Q: How can a binder cover hydrophobic side chains on a helical surface while also satisfying the amides, hydroxyls and charges around them? That is the problem at this site on a molecular chaperone from Eubacteriales, possibly one domain of the protein.

The target is: MEDNRAEQIEALEVLTEFNDRLVHNMEIIVKELKGERLDDTDQFLKGIVDAVNWEIQVVNGTLDTLNDGKVRVDKAGFNTAIVALSDAIAAKDDARMAVEFENVIPVFQQLGEAAKEVTK

The starting nanobody is: EVQLVESGGGLVQPGGSLTLSCAASGFTVSSYFMAWYRQAPGKKRELVAYIRTDGTTFYMDSVKGRFTISRDNAKNSVYLQMNSLRAEDTAVYYCAKYSKDIIFILEDYVDYWGQGTLVTVSS

The two are predicted to dock like this:
């Protein structure tokens, strides 16, 4: 069973359309978690979690295309950052969540750049 | 003791259908996120679909519209209805139980796997 590169490219094109917004929303929630929460911060967090889950599955289905020719996404490092964020969210620790969102922001920026590069 | 037992695999022609079953014991399936994964020969195991505790579902793009994950709480079982099967669907299919209260859907959070059931799609 051979690689379905065209389907992977299509998924990565969709990811490039939404990834910058996800990163921007992470930057916003970092500020909310460091200061006073808003009434909708938990709902906002849930939306970010759902978007991250979608991008995780895109990466899992497209890693061969993302890393064709050179490593653009370090999957082990990607997973490690997400596990750290997961632990902070499970602990319900706003300060720790803010730190871990700050740590995942560059990881998702790099993912967005990788997706743009391979879909050009 | 947690156990997951898959059944329903077999040989089927392209365009055909199969229903996979996963009978669970030692836990209540509705209390955990549950998933089907598959592993084709020479490839890494990949997620196919999952079902959350609230019953909402997710499908990888390669199977969306053709496969349906569901559960039957009375039988403590999870199912994968596979329609419009293609040669690339040939794989060993695994039922998976995630640990409690996961936030992100990572294979790292699967705590129990079934032994798998083989699906072969061939003319």
């Amino acid at each position: 069973m051979e690689d379905n590169r065209a389907e992977q490219i299509e998924a990565l094109e969709v990811l490039t359309e939404f990834n910058d917004r996800l990163v921007h929303n992470m930057e916003i929630i970092v500020k909310e978690l460091k200061g006073e929460r808003l009434d909708d911060t938990d709902q906002f967090l849930k939306g970010i979690v759902d978007a991250v889950n979608w991008e995780i599955q895109v990466v899992n289905g497209t890693l061969d295309t993302l890393n064709d020719g050179k490593v653009r996404v370090d999957k082990a490092g990607f997973n490690t950052a997400i596990v750290a964020l997961s632990d902070a969210i499970a602990a319900k620790d706003d300060a720790r969540m803010a730190v871990e969102f700050e740590n995942v922001i560059p990881v998702f920026q790099q993912l967005g750049e990788a997706a743009k590069e391979v879909t050009k | 003791e947690v156990q997951l037992v898959e059944s329903g695999g077999g040989l089927v022609q392209p365009g055909g259908s199969l229903t996979l079953s996963c009978a669970a014991s030692g836990f209540t399936v509705s209390s955990y996120f549950m998933a089907w994964y598959r592993q084709a020969p020479g490839k890494k195991r990949e997620l196919v679909a999952y079902i959350r505790t609230d019953g909402t579902t997710f499908y990888m793009d390669s199977v969306k519209g053709r496969f349906t994950i569901s559960r039957d709480n009375a039988k403590n079982s999870v199912y994968l209805q596979m329609n419009s099967l293609r040669a690339e669907d040939t794989a060993v299919y695994y039922c998976a139980k995630y640990s409690k209260d996961i936030i992100f859907i990572l294979e790292d959070y699967v705590d129990y796997w079934g032994q798998g059931t083989l699906v072969t799609v061939s003319s």

A: The nanobody's CDR3 loop lays nonpolar side chains on the helices and offers its backbone to the target's amides. Numbering is sequential along each chain, with no antibody scheme. All structures and binding effects here are computed, not measured.

Q: Call the best design so far the template. What does mutating its F to L at position 104 do?

A: F104, in CDR3, sits against target V49, V52, I56, I82, L85, S86 and I89. The mutant comes out far behind in the prediction. It has no reliable placement, perhaps because leucine fills too little of this patch in this template.

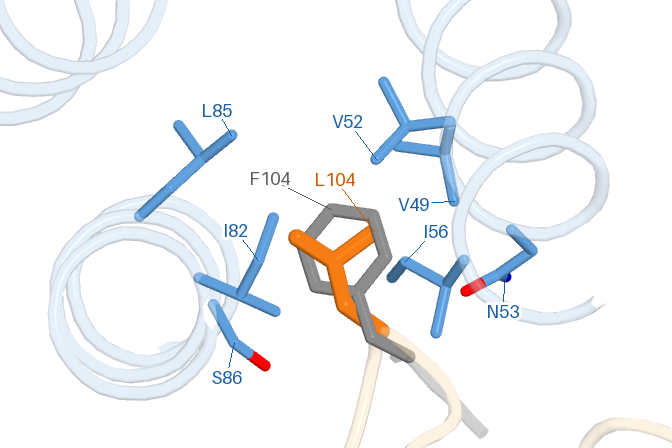
F to L at position 104, with the old side chain gray, the new one orange and target residues, including V49, V52 and I82, blue. The close-ups each come from a single predicted structure, whose polar contacts are dashed; the discussion ignores those that don't recur across predictions.

Q: And I to L at position 102?

A: This CDR3 isoleucine has no lasting target contact. The mutant is a poorer predicted binder. Leucine reaches target V83 and binder K43 pairs with target E7, but binder F58 and Y109 lose their contacts with target Q57 and S86, respectively. Those losses may outweigh the gains.

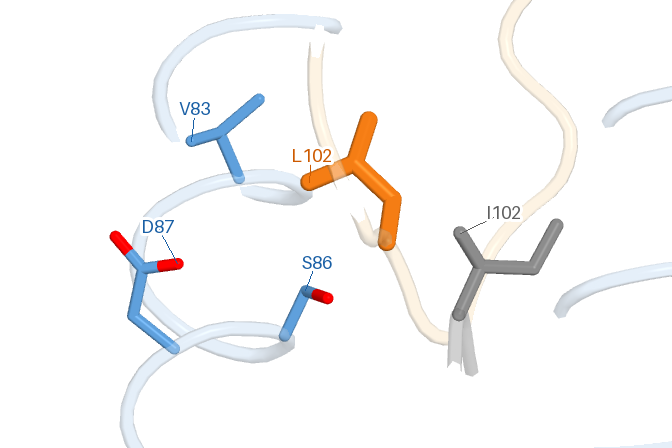
I to L at position 102, with target V83, S86 and D87.

Q: What about I to L at position 105?

A: The backbone of I105, also in CDR3, hydrogen-bonds to target N53 and Q57. The calculation disfavors leucine. Only the N53 bond survives, suggesting that side-chain shape helps position the backbone.

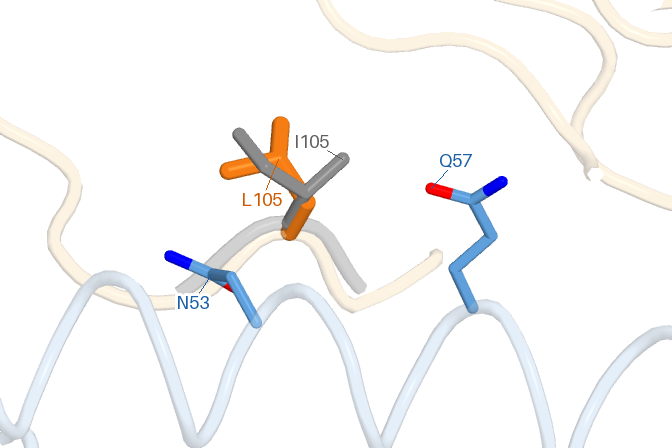
I to L at position 105, with target N53 and Q57.

Q: How does Y to H at position 109 fare?

A: This CDR3 tyrosine hydrogen-bonds to target S86. The mutant is predicted to bind worse. Histidine only grazes the serine, probably because it has a shorter reach.

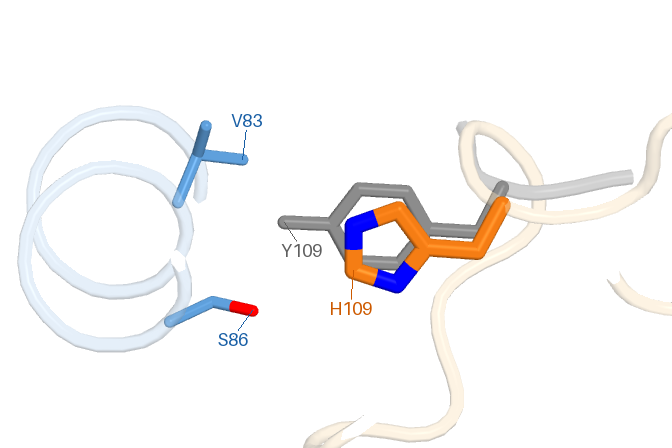
Y to H at position 109, with target V83 and S86.

Q: And Y to G at position 109?

A: That removes the whole side chain that reaches target S86. Glycine comes out behind in the prediction. It holds no contact with the target, which again suggests that tyrosine's reach is useful.

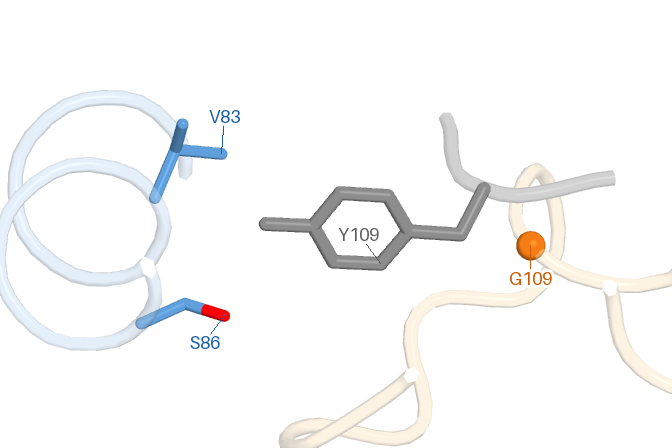
Y to G at position 109, with target V83 and S86.

Q: What happens with F to N at position 104?

A: A small amide replaces the ring lying among target V49, I82 and their neighbors. The calculation strongly disfavors it. The nanobody docks differently, with the asparagine hydrogen-bonding to target N53, likely a poor exchange for burying nonpolar surface.

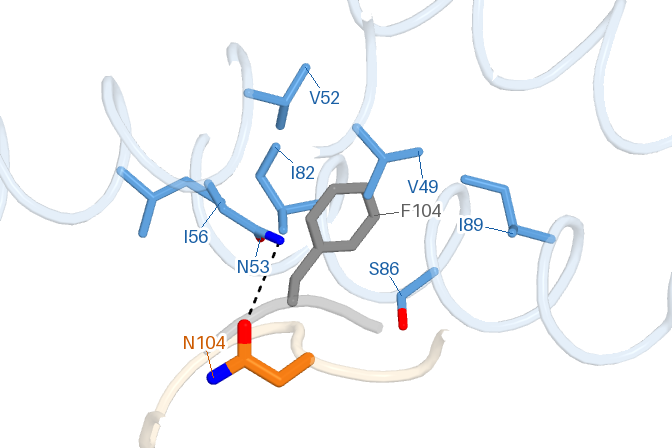
F to N at position 104, with target residues including V49, N53 and I82.

Q: What of I to N at position 105?

A: The template bonds to target N53 and Q57 through its backbone here. This mutant is a far poorer predicted binder, with no dependable pose. Asparagine has the same backbone groups, so the side chain evidently matters too.

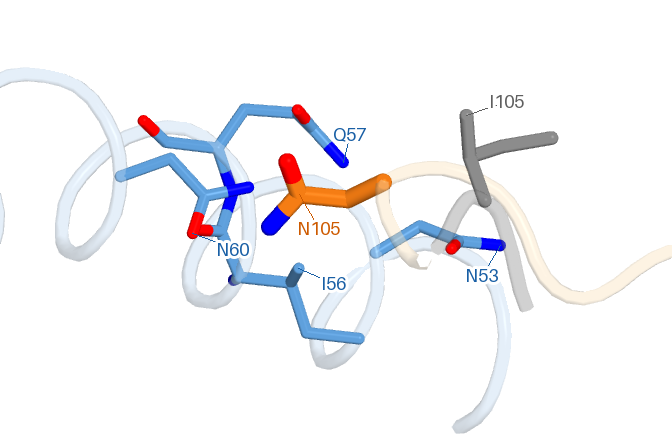
I to N at position 105, overlaid on the template's pose, with target N53, I56, Q57 and N60.

Q: And I to T at position 105?

A: Threonine keeps isoleucine's beta branch beside those bonds to target N53 and Q57. It falls far behind in the prediction, and its placement is uncertain. Branching alone seems insufficient without nonpolar bulk.

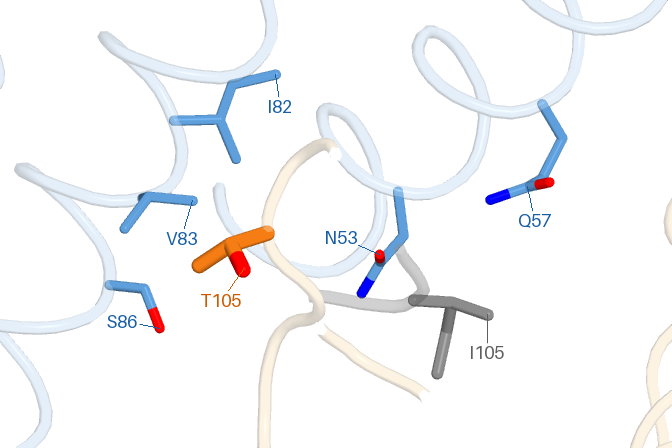
I to T at position 105, overlaid on the template's pose, with target residues including N53 and Q57.

Q: What does F to Y at position 104 do?

A: It adds a hydroxyl to the ring contacting target V52, I56 and L85, among others. The mutant is predicted to bind much worse. No convincing pose emerges, possibly because the patch offers the hydroxyl neither room nor a well-placed partner.

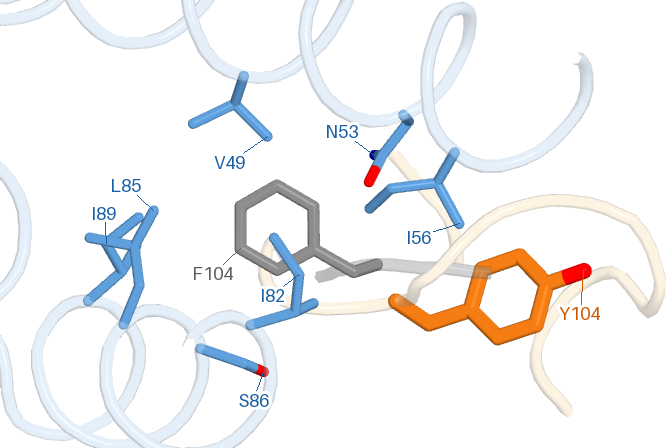
F to Y at position 104, with target residues including I56, I82 and L85.

Q: How about D to S at position 108?

A: This CDR3 aspartate only brushes target N79. The mutant comes out about level in the prediction, so the starting design remains the template. Serine makes no regular contact, while binder I105 gains packing against target Q57. The charge appears to matter little in this pose.

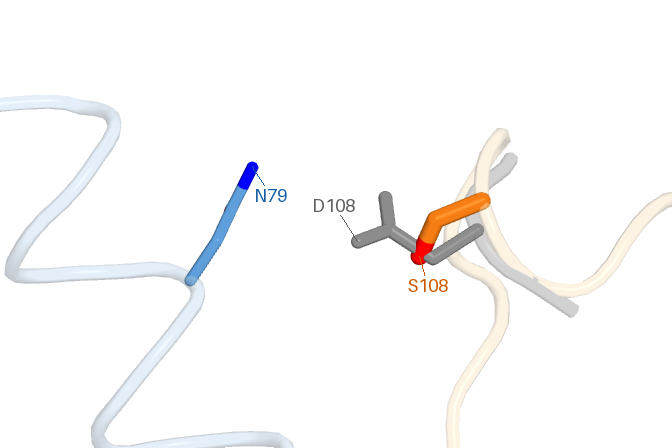
D to S at position 108, with target N79.

Q: And F to A at position 33?

A: F33, in CDR1, has no consistent contact with the target. The mutant is a far better predicted binder and becomes the template. Alanine makes no steady contact either, but the pose shifts. Framework K43 and K44 form salt bridges with target E7 and D64, and binder F58 moves from target Q57 to N53. Binder R52 loses its salt bridge to target D50, and binder I103 leaves target I89. Removing the ring may let the nanobody settle differently, an indirect effect that contacts at position 33 cannot explain.

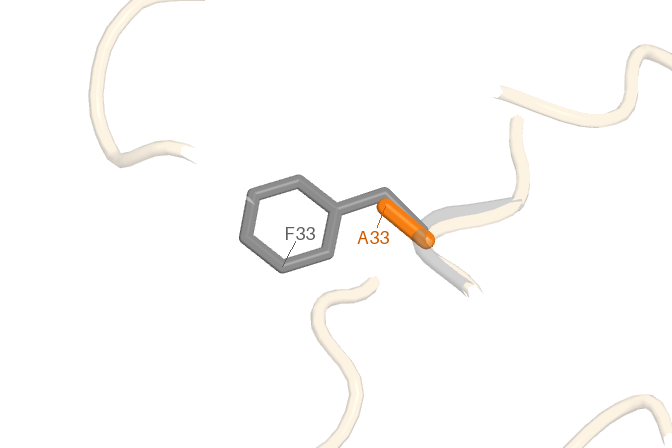
F to A at position 33, with the old binder overlaid on the new pose and no target residue near enough to draw.

Q: With A33 in place, what does F to Y at position 104 do?

A: F104 still covers the same target patch, including V49, I56 and I89. Tyrosine is heavily disfavored by the calculation. Again the complex has no trustworthy arrangement, consistent with a hydroxyl being unwelcome there.

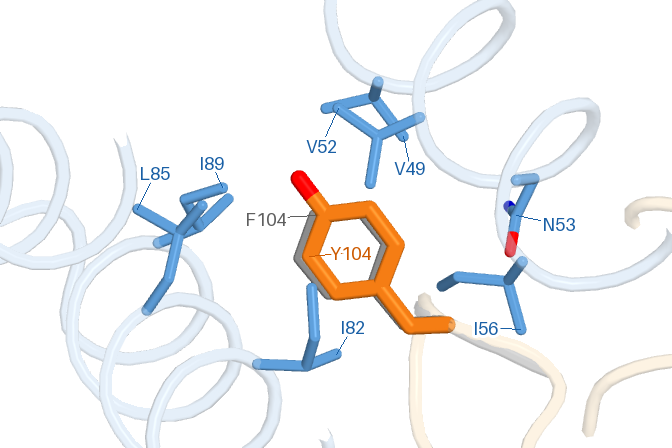
F to Y at position 104 in the A33 template, with target residues including V49, I56 and I89.

Q: And I to L at position 105 in this template?

A: I105 now packs against target N53, besides its backbone bonds to N53 and Q57. Leucine comes out far behind in the prediction. It keeps the N53 contacts but drops the Q57 bond. Binder K100 gains a salt bridge to target D87, and binder I103 trades target S86 for I89, but binder K43 and D108 lose bridges to target E7 and K75. Moving the branch may displace the loop.

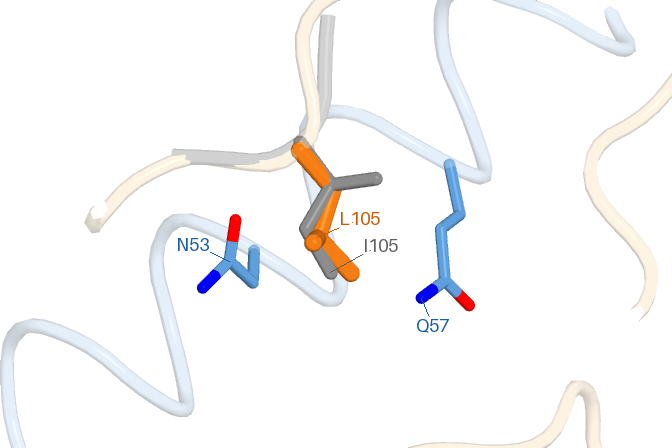
I to L at position 105 in the A33 template, with target N53 and Q57.

Q: What about F to L at position 104 in this template?

A: The ring touches target V49, V52, I56, I82, L85, S86 and I89. The mutant is predicted to bind better and becomes the template, retaining A33. Leucine gives up I56 and I89 but adds a backbone hydrogen bond to S86. Binder I103 swaps packing on target S86 for a backbone bond and reaches I89. Binder K100 pairs with target D87, while binder L106 leaves target I56. The smaller side chain may let the loop sit closer in the shifted pose. Since the same mutation is strongly disfavored alongside F33, its effect depends on position 33.

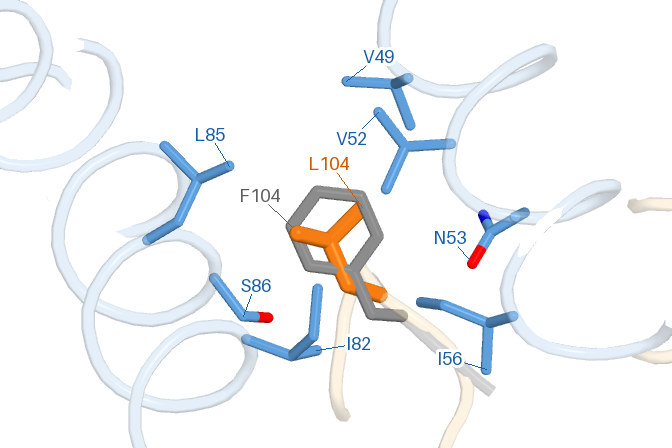
F to L at position 104 in the A33 template, with target residues including V49, I82 and S86.

Q: How does F to I at position 58 fare?

A: F58, in CDR2, rests against target D50 and N53. The calculation disfavors the mutation. Isoleucine hardly reaches N53, binder K44 loses its hydrogen bond to the target's N60 backbone, and binder I103 leaves target V49. The broad ring probably braces this side of the interface.

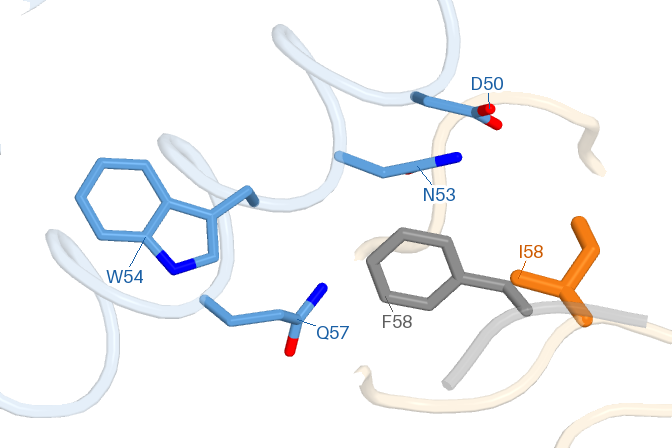
F to I at position 58, with target D50, N53, W54 and Q57.

Q: And I to V at position 105?

A: I105 lies against target N53 and bonds through its backbone to N53 and Q57. Valine gives a poorer predicted binder. All those contacts remain, so they do not explain the result.

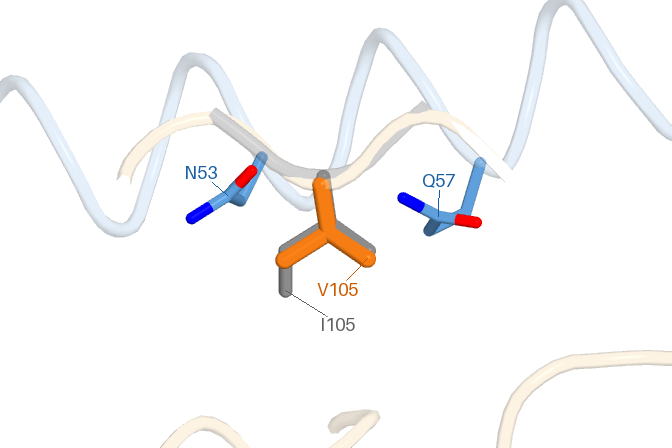
I to V at position 105, with target N53 and Q57.

Q: Which design is best overall?

A: The one combining F to A at position 33 with F to L at position 104. It is predicted to bind far better than the start, with a confidently modelled interface.

Its sequence is: EVQLVESGGGLVQPGGSLTLSCAASGFTVSSYAMAWYRQAPGKKRELVAYIRTDGTTFYMDSVKGRFTISRDNAKNSVYLQMNSLRAEDTAVYYCAKYSKDIILILEDYVDYWGQGTLVTVSS

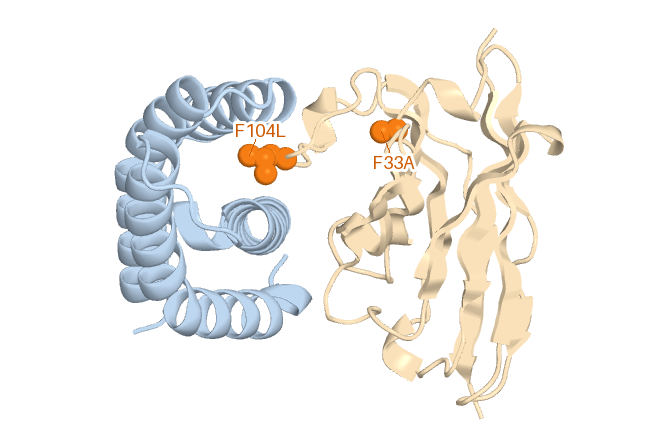
The final complex, with the target pale blue, the binder pale orange and the mutated side chains, A33 and L104, as orange spheres.

Q: So what does this target want from a binder?

A: The predictions favor a nonpolar CDR3 stretch, I103 through L106, covering target V49, V52, I82, L85 and I89 while its backbone bonds to target N53, Q57 and S86. They favor small alanine at binder position 33 and, only with it, leucine over phenylalanine at 104. Isoleucine beats every alternative tried at 105, and the large aromatics F58 and Y109 beat their replacements.

Around that core, binder K43, K100 and D108 pair with target E7, D87 and K75, binder K44 and E107 hydrogen-bond to target N60, and framework L47 and M60 rest on target Q57, though no mutant isolates these contacts. The calculations argue against polar groups at binder positions 104 and 105, leucine at 102 or 105, and smaller side chains at 58, 105 or 109.